# Fitting a minibinder to a lipocalin-like domain

A tyrosine sits in a glutamate-rich loop of a lipocalin-like domain-containing protein from Sphingobacterium. That loop and the neighbouring strands form the site for an 84-residue helical minibinder.

Target: MKKAVYIMIIFVGFILSGCNKDEASKPIFEFSKDNIKQTGWKGTLRVNFKDETNEKEISLLFLDDKVGRYEYEKTQTGGFDYDVEGKLLRIWGLQSNKLEGDWMVVEFAENKLILKDELYSEQYNKTLELTRDY

Starting binder: DLEEKATGIIDSLRELYKLSEKKPSLIGEYFSEAQLQSKIDRLEKILKEGKESGKFSKKKIKKIKRYLRIAKELSAELRALENQ

Predicted structure:
Amino acid sequence: MKKAVYIMIIFVGFILSGCNKDEASKPIFEFSKDNIKQTGWKGTLRVNFKDETNEKEISLLFLDDKVGRYEYEKTQTGGFDYDVEGKLLRIWGLQSNKLEGDWMVVEFAENKLILKDELYSEQYNKTLELTRDY
Amino acid sequence: DLEEKATGIIDSLRELYKLSEKKPSLIGEYFSEAQLQSKIDRLEKILKEGKESGKFSKKKIKKIKRYLRIAKELSAELRALENQ
């Protein structure tokens, strides 16, 4: 039984167990619609299904507090609807598109945004690793 | 695609259910009420699509319905914890 593993599996840099808890929460940039609207990001979308991994380059543009635009490298562009509640980024309004999902914000900093969907599933999970573009 | 999405959600709910049995006061640290409701909504959509397309066996449909019931009970438990 690995009790410490459930906090260390994915977010080693997220949890600090020291008595100096000033770095907890990382309040510098709260993930919110106000902080991500009119921002652009680029990076990769990685999808793991069982023993297969598929990775694509992707750009995201959050146009306002409800709508965004995506572009897979040179193949497909389109719009999406989104909403933010706490550390949850919900993306929908797509059809047969791996960008659709409930993305947990794992890391949000000035120039970095890491999101994971189905974080606790070893069989099927998705990761967005993004760097600020605008 | 339906199978992949169902697998991910069911796995996530299974892990939360395990936590709720051992340390129920901690479920809110793993999932917010919003995350859990979103998983319920998505799994309901997946169930509907899988039934209409004929892609899910009766056994798979029964399993998904079971996890939907579990998720809704966990959602109520989370809400009760927040109202203390």

All structures here are computed, and every change in binding is a model's prediction rather than a measurement. Each trial changes binder residues in the incumbent, the best design so far.

## Trial 1: Gly8Ala and Arg42Lys

Gly8, in helix 1, grazes the target's Glu118, Ser121 and Tyr124. Arg42, in helix 3, forms a salt bridge with target Asp102 and hydrogen bonds to the Ile91 and Gly101 backbone.

Predicted binding falls sharply, and no reliable complex emerges. Lysine may miss arginine's multiple hydrogen bonds, or alanine may crowd a close approach.

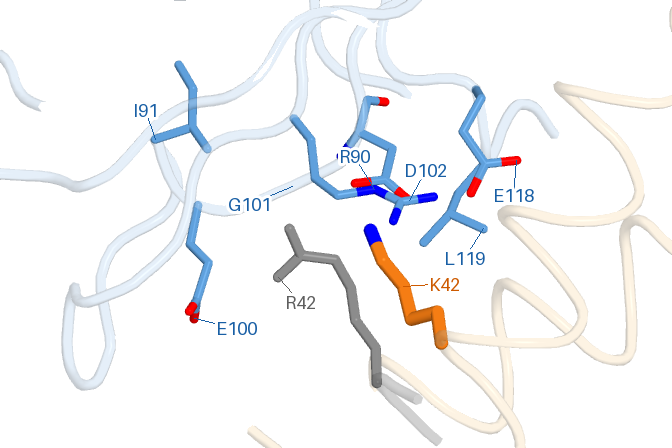
Arg42Lys near target Ile91, Gly101 and Asp102, with the old side chain gray, the new one orange and target residues blue. The close-ups each come from a single predicted structure, whose polar contacts are dashed; the text goes by what most predictions agree on, which may be fewer bonds.

## Trial 2: Glu15Arg and Arg42Pro

Glu15, in helix 1, brushes the target's Tyr120, while Arg42 pairs with its Asp102.

Versus the incumbent, the variant is predicted to bind far worse, with no dependable placement. Proline is the likelier culprit, since it removes the charge and tends to break helices.

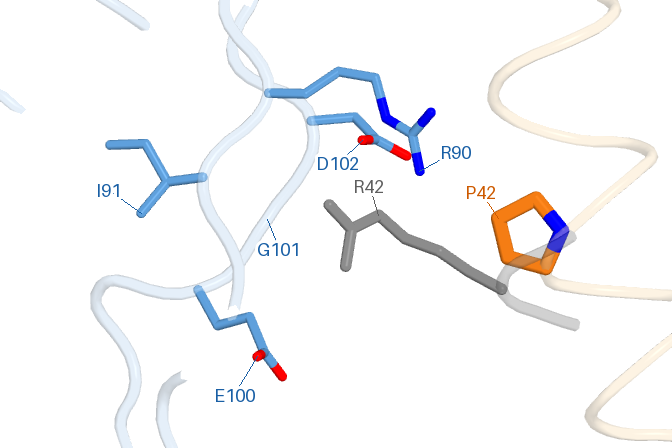
Arg42Pro beside target Ile91, Gly101 and Asp102.

## Trial 3: Glu4Met and Gly8Ile

Glu4, in helix 1, rests against the target's Phe49 and Tyr124 and pairs with its Lys98. Gly8 lies a turn along.

The pair is likely very detrimental to binding, and the model cannot settle on a complex. Both variants replacing Gly8 fare badly, suggesting little room there, though neither tests it alone.

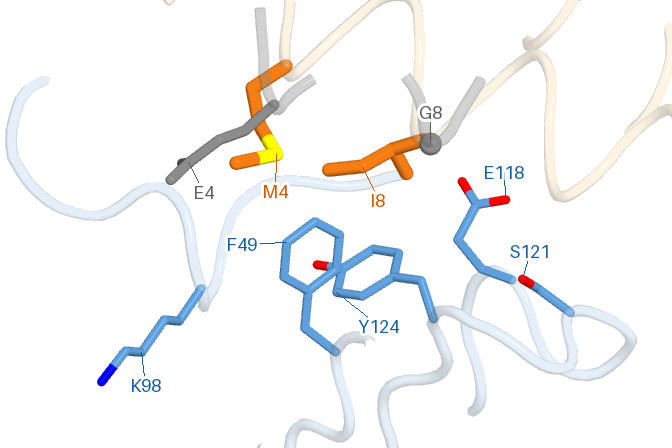
Glu4Met and Gly8Ile near target Phe49, Lys98, Glu118 and Tyr124.

## Trial 4: Glu15Lys

This reverses a charge that only skims the target's Tyr120.

Next to the incumbent, the variant is predicted to bind about equally well, and it is not kept. Lys15 hydrogen-bonds to the Tyr120 backbone, but binder Arg42 loses its bond to target Ile91, and binder Asp11 trades target Gln123 for the Glu122 backbone. Gains and losses may cancel.

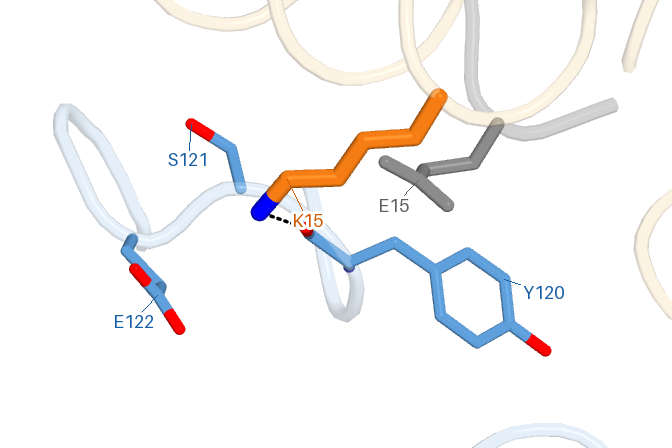
Glu15Lys beside target Tyr120, Ser121 and Glu122.

## Trial 5: Ser38Ala

Ser38, in helix 3, hydrogen-bonds to the target's Asp102.

Make this change and predicted binding goes up, giving a new incumbent. Ala38 nestles against Asp102 and binder Phe31 reaches target Met104, although binder Arg42 loses its backbone bonds. A small, helix-favoring side chain may be worth more here than the hydrogen bond.

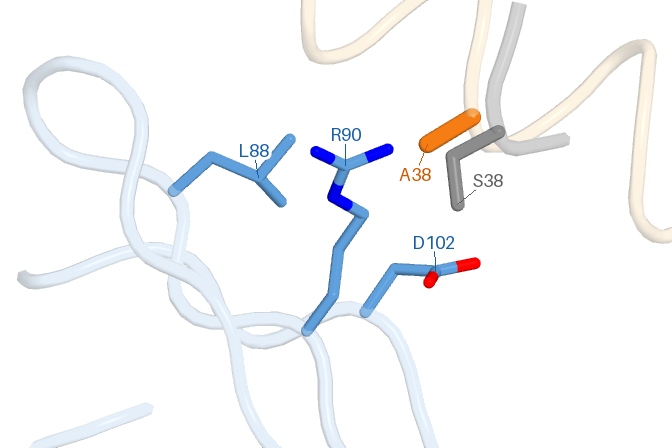
Ser38Ala near target Leu88, Arg90 and Asp102.

## Trial 6: Lys5Phe

Lys5, in helix 1, makes glancing contact with the target's Tyr124.

The change weakens predicted binding. Phe5 lies against Tyr124, binder Arg42 regains its backbone bonds, and binder Lys45 pairs with target Glu100. These added contacts do not explain the decline.

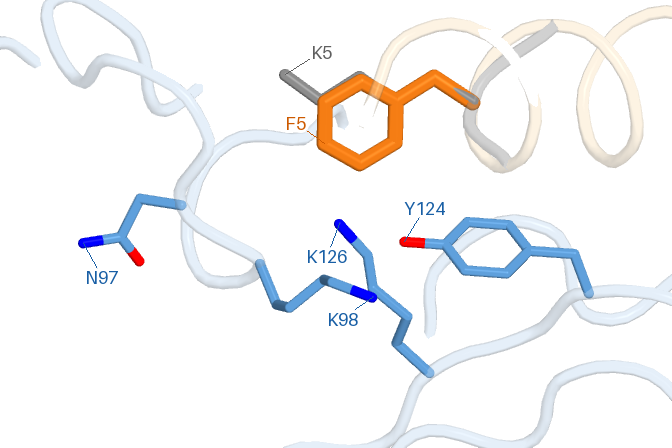
Lys5Phe near target Lys98 and Tyr124, with the old binder laid onto the new pose.

## Trial 7: Asp11Glu and Phe31Val

Asp11, in helix 1, hydrogen-bonds to the target's Ser121 and Gln123. Phe31, in a binder loop, contacts target Met104 and Tyr120.

Modelled binding drops steeply, leaving no trustworthy structure. Glutamate may overshoot the hydrogen-bond partners, and valine may be too short to span both hydrophobic neighbours.

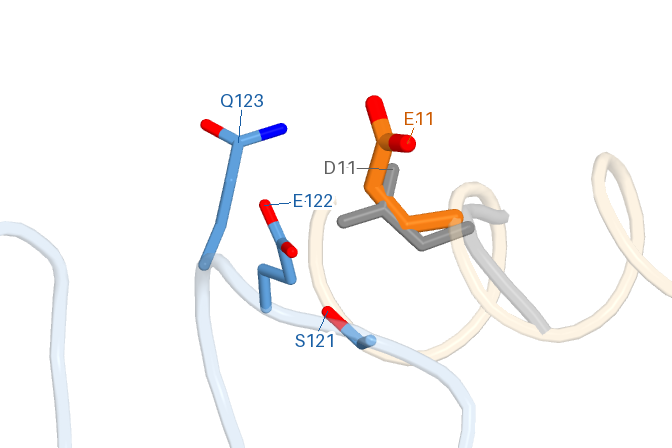
Asp11Glu near target Ser121 and Gln123, with the variant laid onto the earlier pose.

## Trial 8: Lys5Met and Gln35Met

Lys5 skirts the target's Tyr124, and Gln35, in helix 3, leans on its Leu88 and Met104.

Versus the incumbent, this variant is predicted to bind better, and both changes stay. Met5 remains peripheral. Met35 keeps both partners and adds target Asp102, to which binder Lys39 gains a salt bridge and a backbone hydrogen bond. Methionine plausibly suits this greasy patch, though its effect is not isolated.

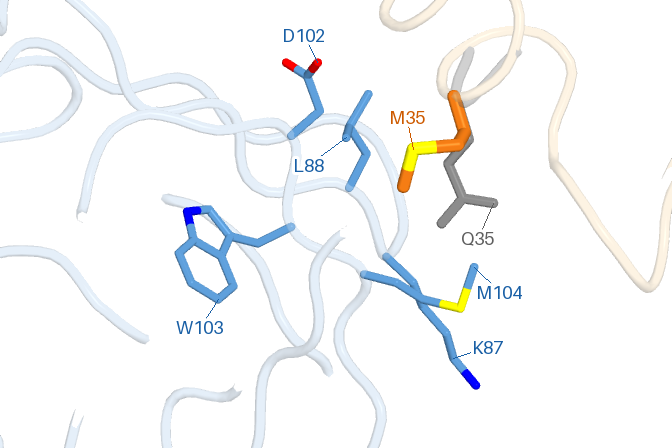
Gln35Met among target Leu88, Asp102 and Met104.

## Trial 9: Leu19Val and Ala76Glu

Neither Leu19, in helix 1, nor Ala76, in helix 4, has steady contact with the target.

The pair is likely highly beneficial for binding and becomes the incumbent. The new residues also stay off the interface, so contacts offer no explanation. An effect on the binder's own fold is possible.

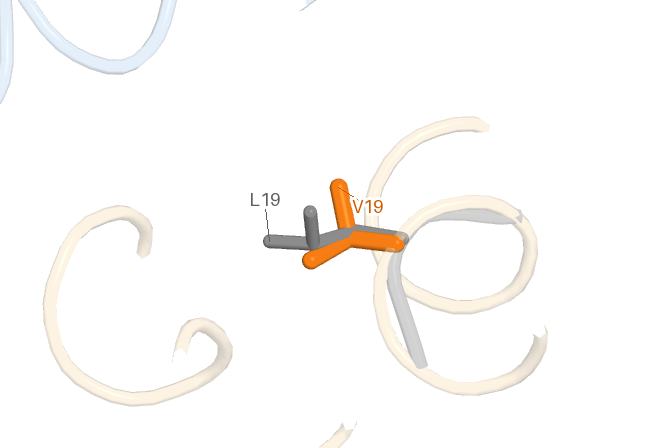
Leu19Val, with the old binder laid onto the new pose and no target residue close enough to draw.

## Trial 10: Glu15Asp and Leu26Ala

Glu15 now rests on the target's Tyr120. Leu26, in helix 2, has no lasting target contact.

Next to the incumbent, predicted binding is much worse. Asp15 hardly reaches Tyr120, and binder Phe31 and Met35 lose target Met104 and Asp102, respectively. Shorter side chains may cover the tyrosine poorly or loosen the binder's fold.

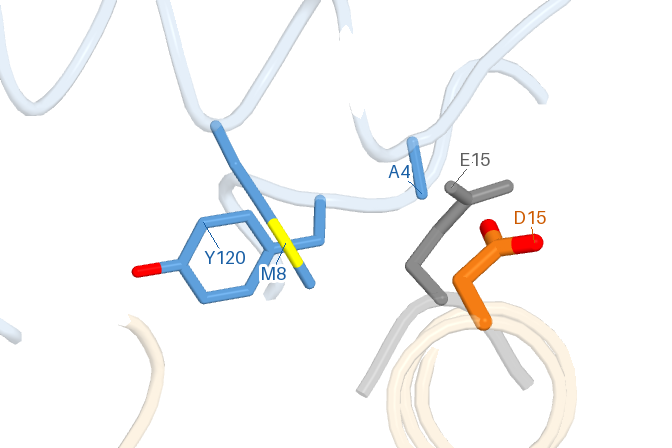
Glu15Asp near target Tyr120.

## Trial 11: Lys22His and Lys39Glu

Lys22, in helix 1, is off the interface. Lys39, in helix 3, forms salt bridges with the target's Asp102, Asp117 and Glu118.

With these changes, computed binding plunges and no convincing complex remains. Repulsion is the probable cause, since Glu39 would face three acidic side chains.

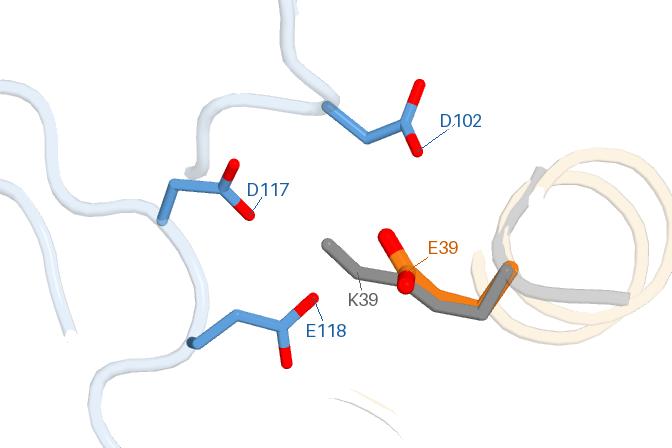
Lys39Glu facing target Asp102, Asp117 and Glu118, with the variant laid onto the earlier pose.

## Trial 12: Ser12Tyr

Ser12, in helix 1, hydrogen-bonds to the target's Glu118.

This single change greatly weakens predicted binding and leaves the binder's placement uncertain. A large ring probably cannot fit where serine's small hydroxyl meets the loop.

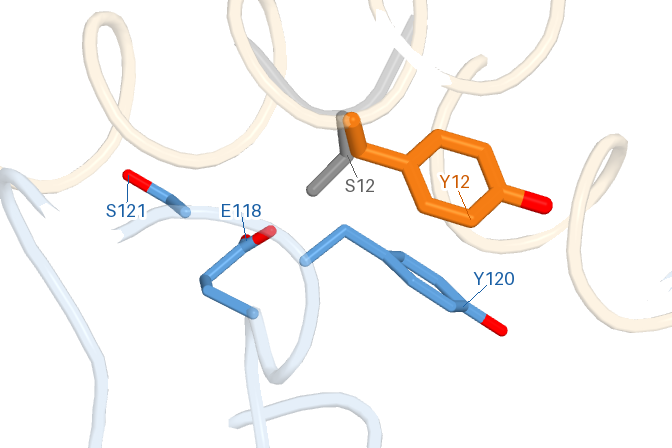
Ser12Tyr near target Glu118, Tyr120 and Ser121.

## Trial 13: Asp1Asn and Lys23Glu

Asp1, at the binder's tip, now only brushes the target's Lys98. Lys23, in a loop, has no steady partner on the target.

Predicted binding stays about level, and the incumbent remains. Asn1 still skims Lys98 and Glu23 stays clear, so these outlying charges seem to matter little.

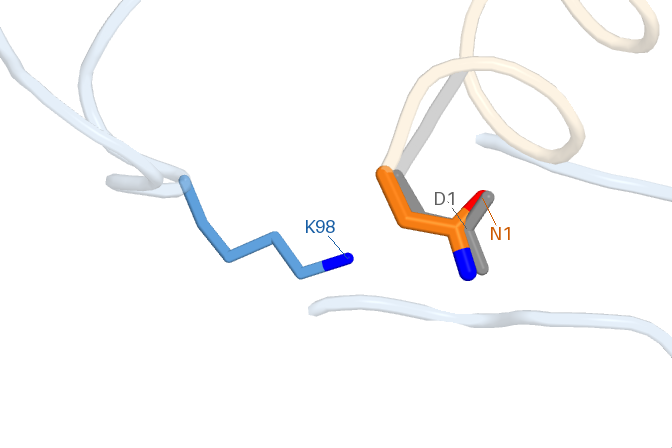
Asp1Asn beside target Lys98.

## Trial 14: Asp11Ser and Glu29Asp

Asp11 bonds to the target's Ser121 and Gln123, while Glu29, in helix 2, grazes its Tyr120.

Versus the incumbent, the variant is expected to bind far worse. Ser11 keeps Ser121 but loses Gln123, and Asp29 remains marginal. Serine may be unable to replace a carboxylate that holds both partners.

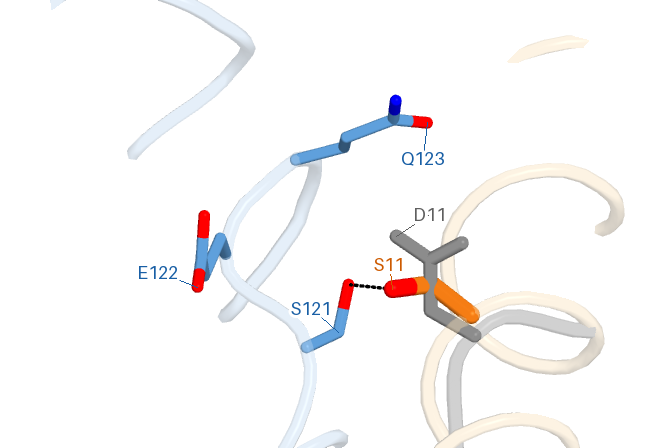
Asp11Ser near target Ser121 and Gln123.

## Trial 15: Glu29Leu and Arg42Val

Glu29 lies at the edge of the target's Tyr120. Arg42 now bridges target Glu100 and Asp102.

The pair is likely very harmful to binding, and the model finds no firm arrangement. Valine has neither the reach nor the charge for those salt bridges, which may account for the loss.

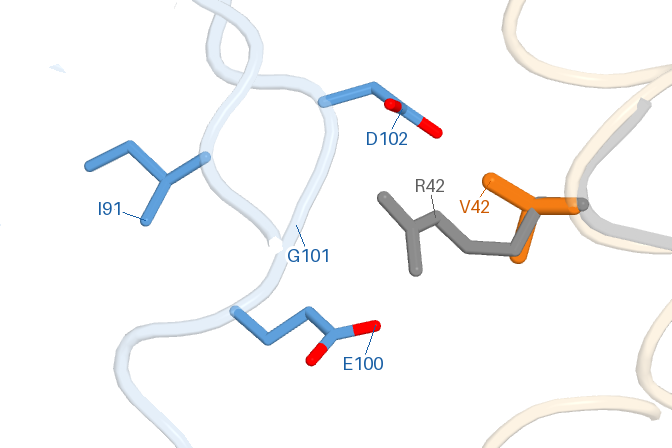
Arg42Val near target Glu100 and Asp102, with the variant laid onto the earlier pose.

## Trial 16: Asp11Tyr and Lys22Glu

Asp11 holds the target's Ser121 and Gln123, whereas Lys22 has no steady target contact.

Next to the incumbent, modelled binding is far poorer, without a credible complex. Position 11 has now been longer, smaller and aromatic, always alongside another change, and the results suggest aspartate fits this loop best.

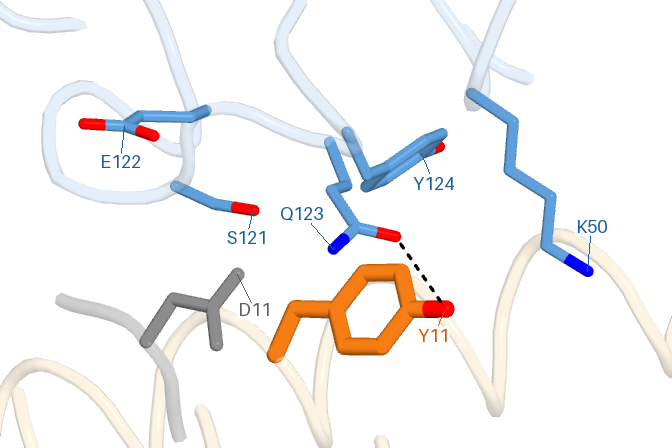
Asp11Tyr near target Ser121, Gln123 and Tyr124.

## Trial 17: Met5Gln and Ala38Phe

Met5 skims the target's Tyr124, and Ala38 sits against its Asp102.

Make both changes and predicted binding falls a long way. Gln5 stays marginal. Phe38 adds target Arg90, but binder Phe31, Met35 and Lys39 each lose a contact. The ring may wedge helix 3 away from the strands.

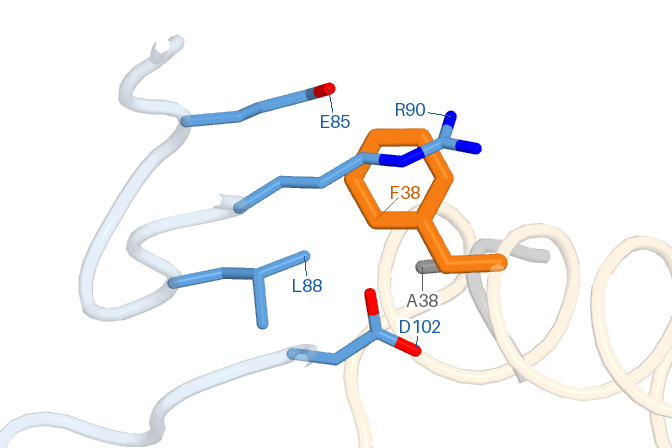
Ala38Phe near target Leu88, Arg90 and Asp102.

## Trial 18: Lys39Arg

Lys39 engages the target's Asp102, Asp117 and Glu118, and the change preserves its charge.

Arginine severely weakens predicted binding. It keeps Asp117 and Glu118 but loses Asp102, and binder Phe31, Met35 and Arg42 also shed contacts. Lysine's compact tip apparently fits this acidic cluster better than a broad guanidinium group.

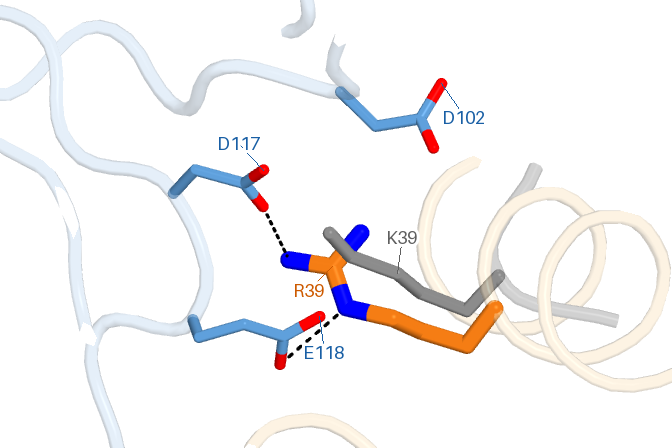
Lys39Arg among target Asp102, Asp117 and Glu118.

## Trial 19: Glu4His and Glu15Phe

Glu4 touches the target's Phe49 and Tyr124 and pairs with its Lys98. Glu15 lies against target Tyr120.

Predicted binding rises, and both changes are kept. His4 retains the aromatic neighbours without the salt bridge, and Phe15 meets Tyr120. Binder Ala38 reaches target Arg90, and binder Arg42 recovers its backbone bonds. Ring-to-ring contact, or less negative charge facing an acidic site, may help, but the two changes cannot be separated.

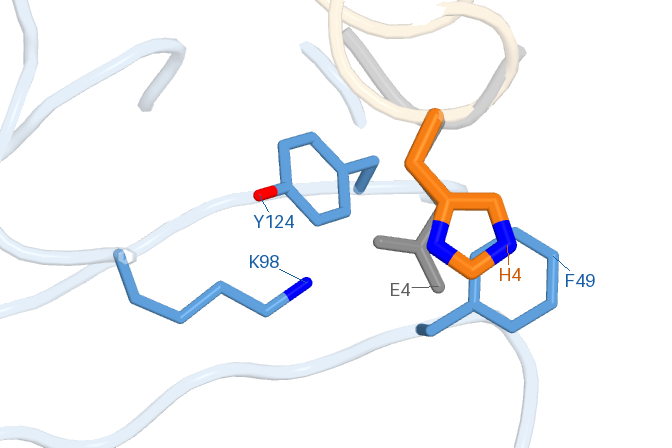
Glu4His near target Phe49, Lys98 and Tyr124.

## What the target wants

The best design overall carries Glu4His, Lys5Met, Glu15Phe, Leu19Val, Gln35Met, Ser38Ala and Ala76Glu. It is predicted to bind far better than the starting binder, with a confidently modelled interface.

Final binder: DLEHMATGIIDSLRFLYKVSEKKPSLIGEYFSEAMLQAKIDRLEKILKEGKESGKFSKKKIKKIKRYLRIAKELSEELRALENQ

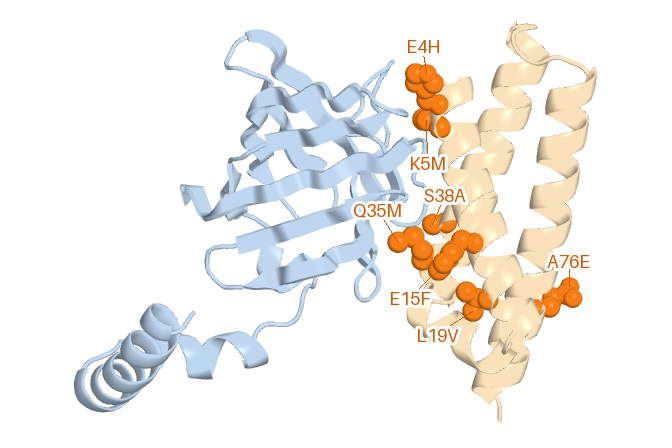
The final complex, with the target pale blue, the binder pale orange and side chains that differ from the start as orange spheres.

On helix 3, the predictions favor Lys39 among the target's Asp102, Asp117 and Glu118, and Arg42 beside its Glu100 and Asp102. They also favor a small alanine at 38 and a hydrophobic methionine at 35, against target Leu88 and Met104.

On helix 1, they favor Gly8 and the short polar Asp11 and Ser12, which hydrogen-bond to the target's loop. Rings suit the aromatic patches: binder His4 meets target Phe49 and Tyr124, while binder Phe15, Tyr30 and Phe31 gather around target Tyr120. Val19 and Glu76 are worth keeping together, though their predicted benefit is unexplained.

The predictions argue against bulk at binder positions 8, 12 and 38, phenylalanine at 5, and replacing Asp11, Lys39 or Arg42, even with the same charge. The evidence is firmest for Lys5Phe, Ser12Tyr and Lys39Arg, each tested alone.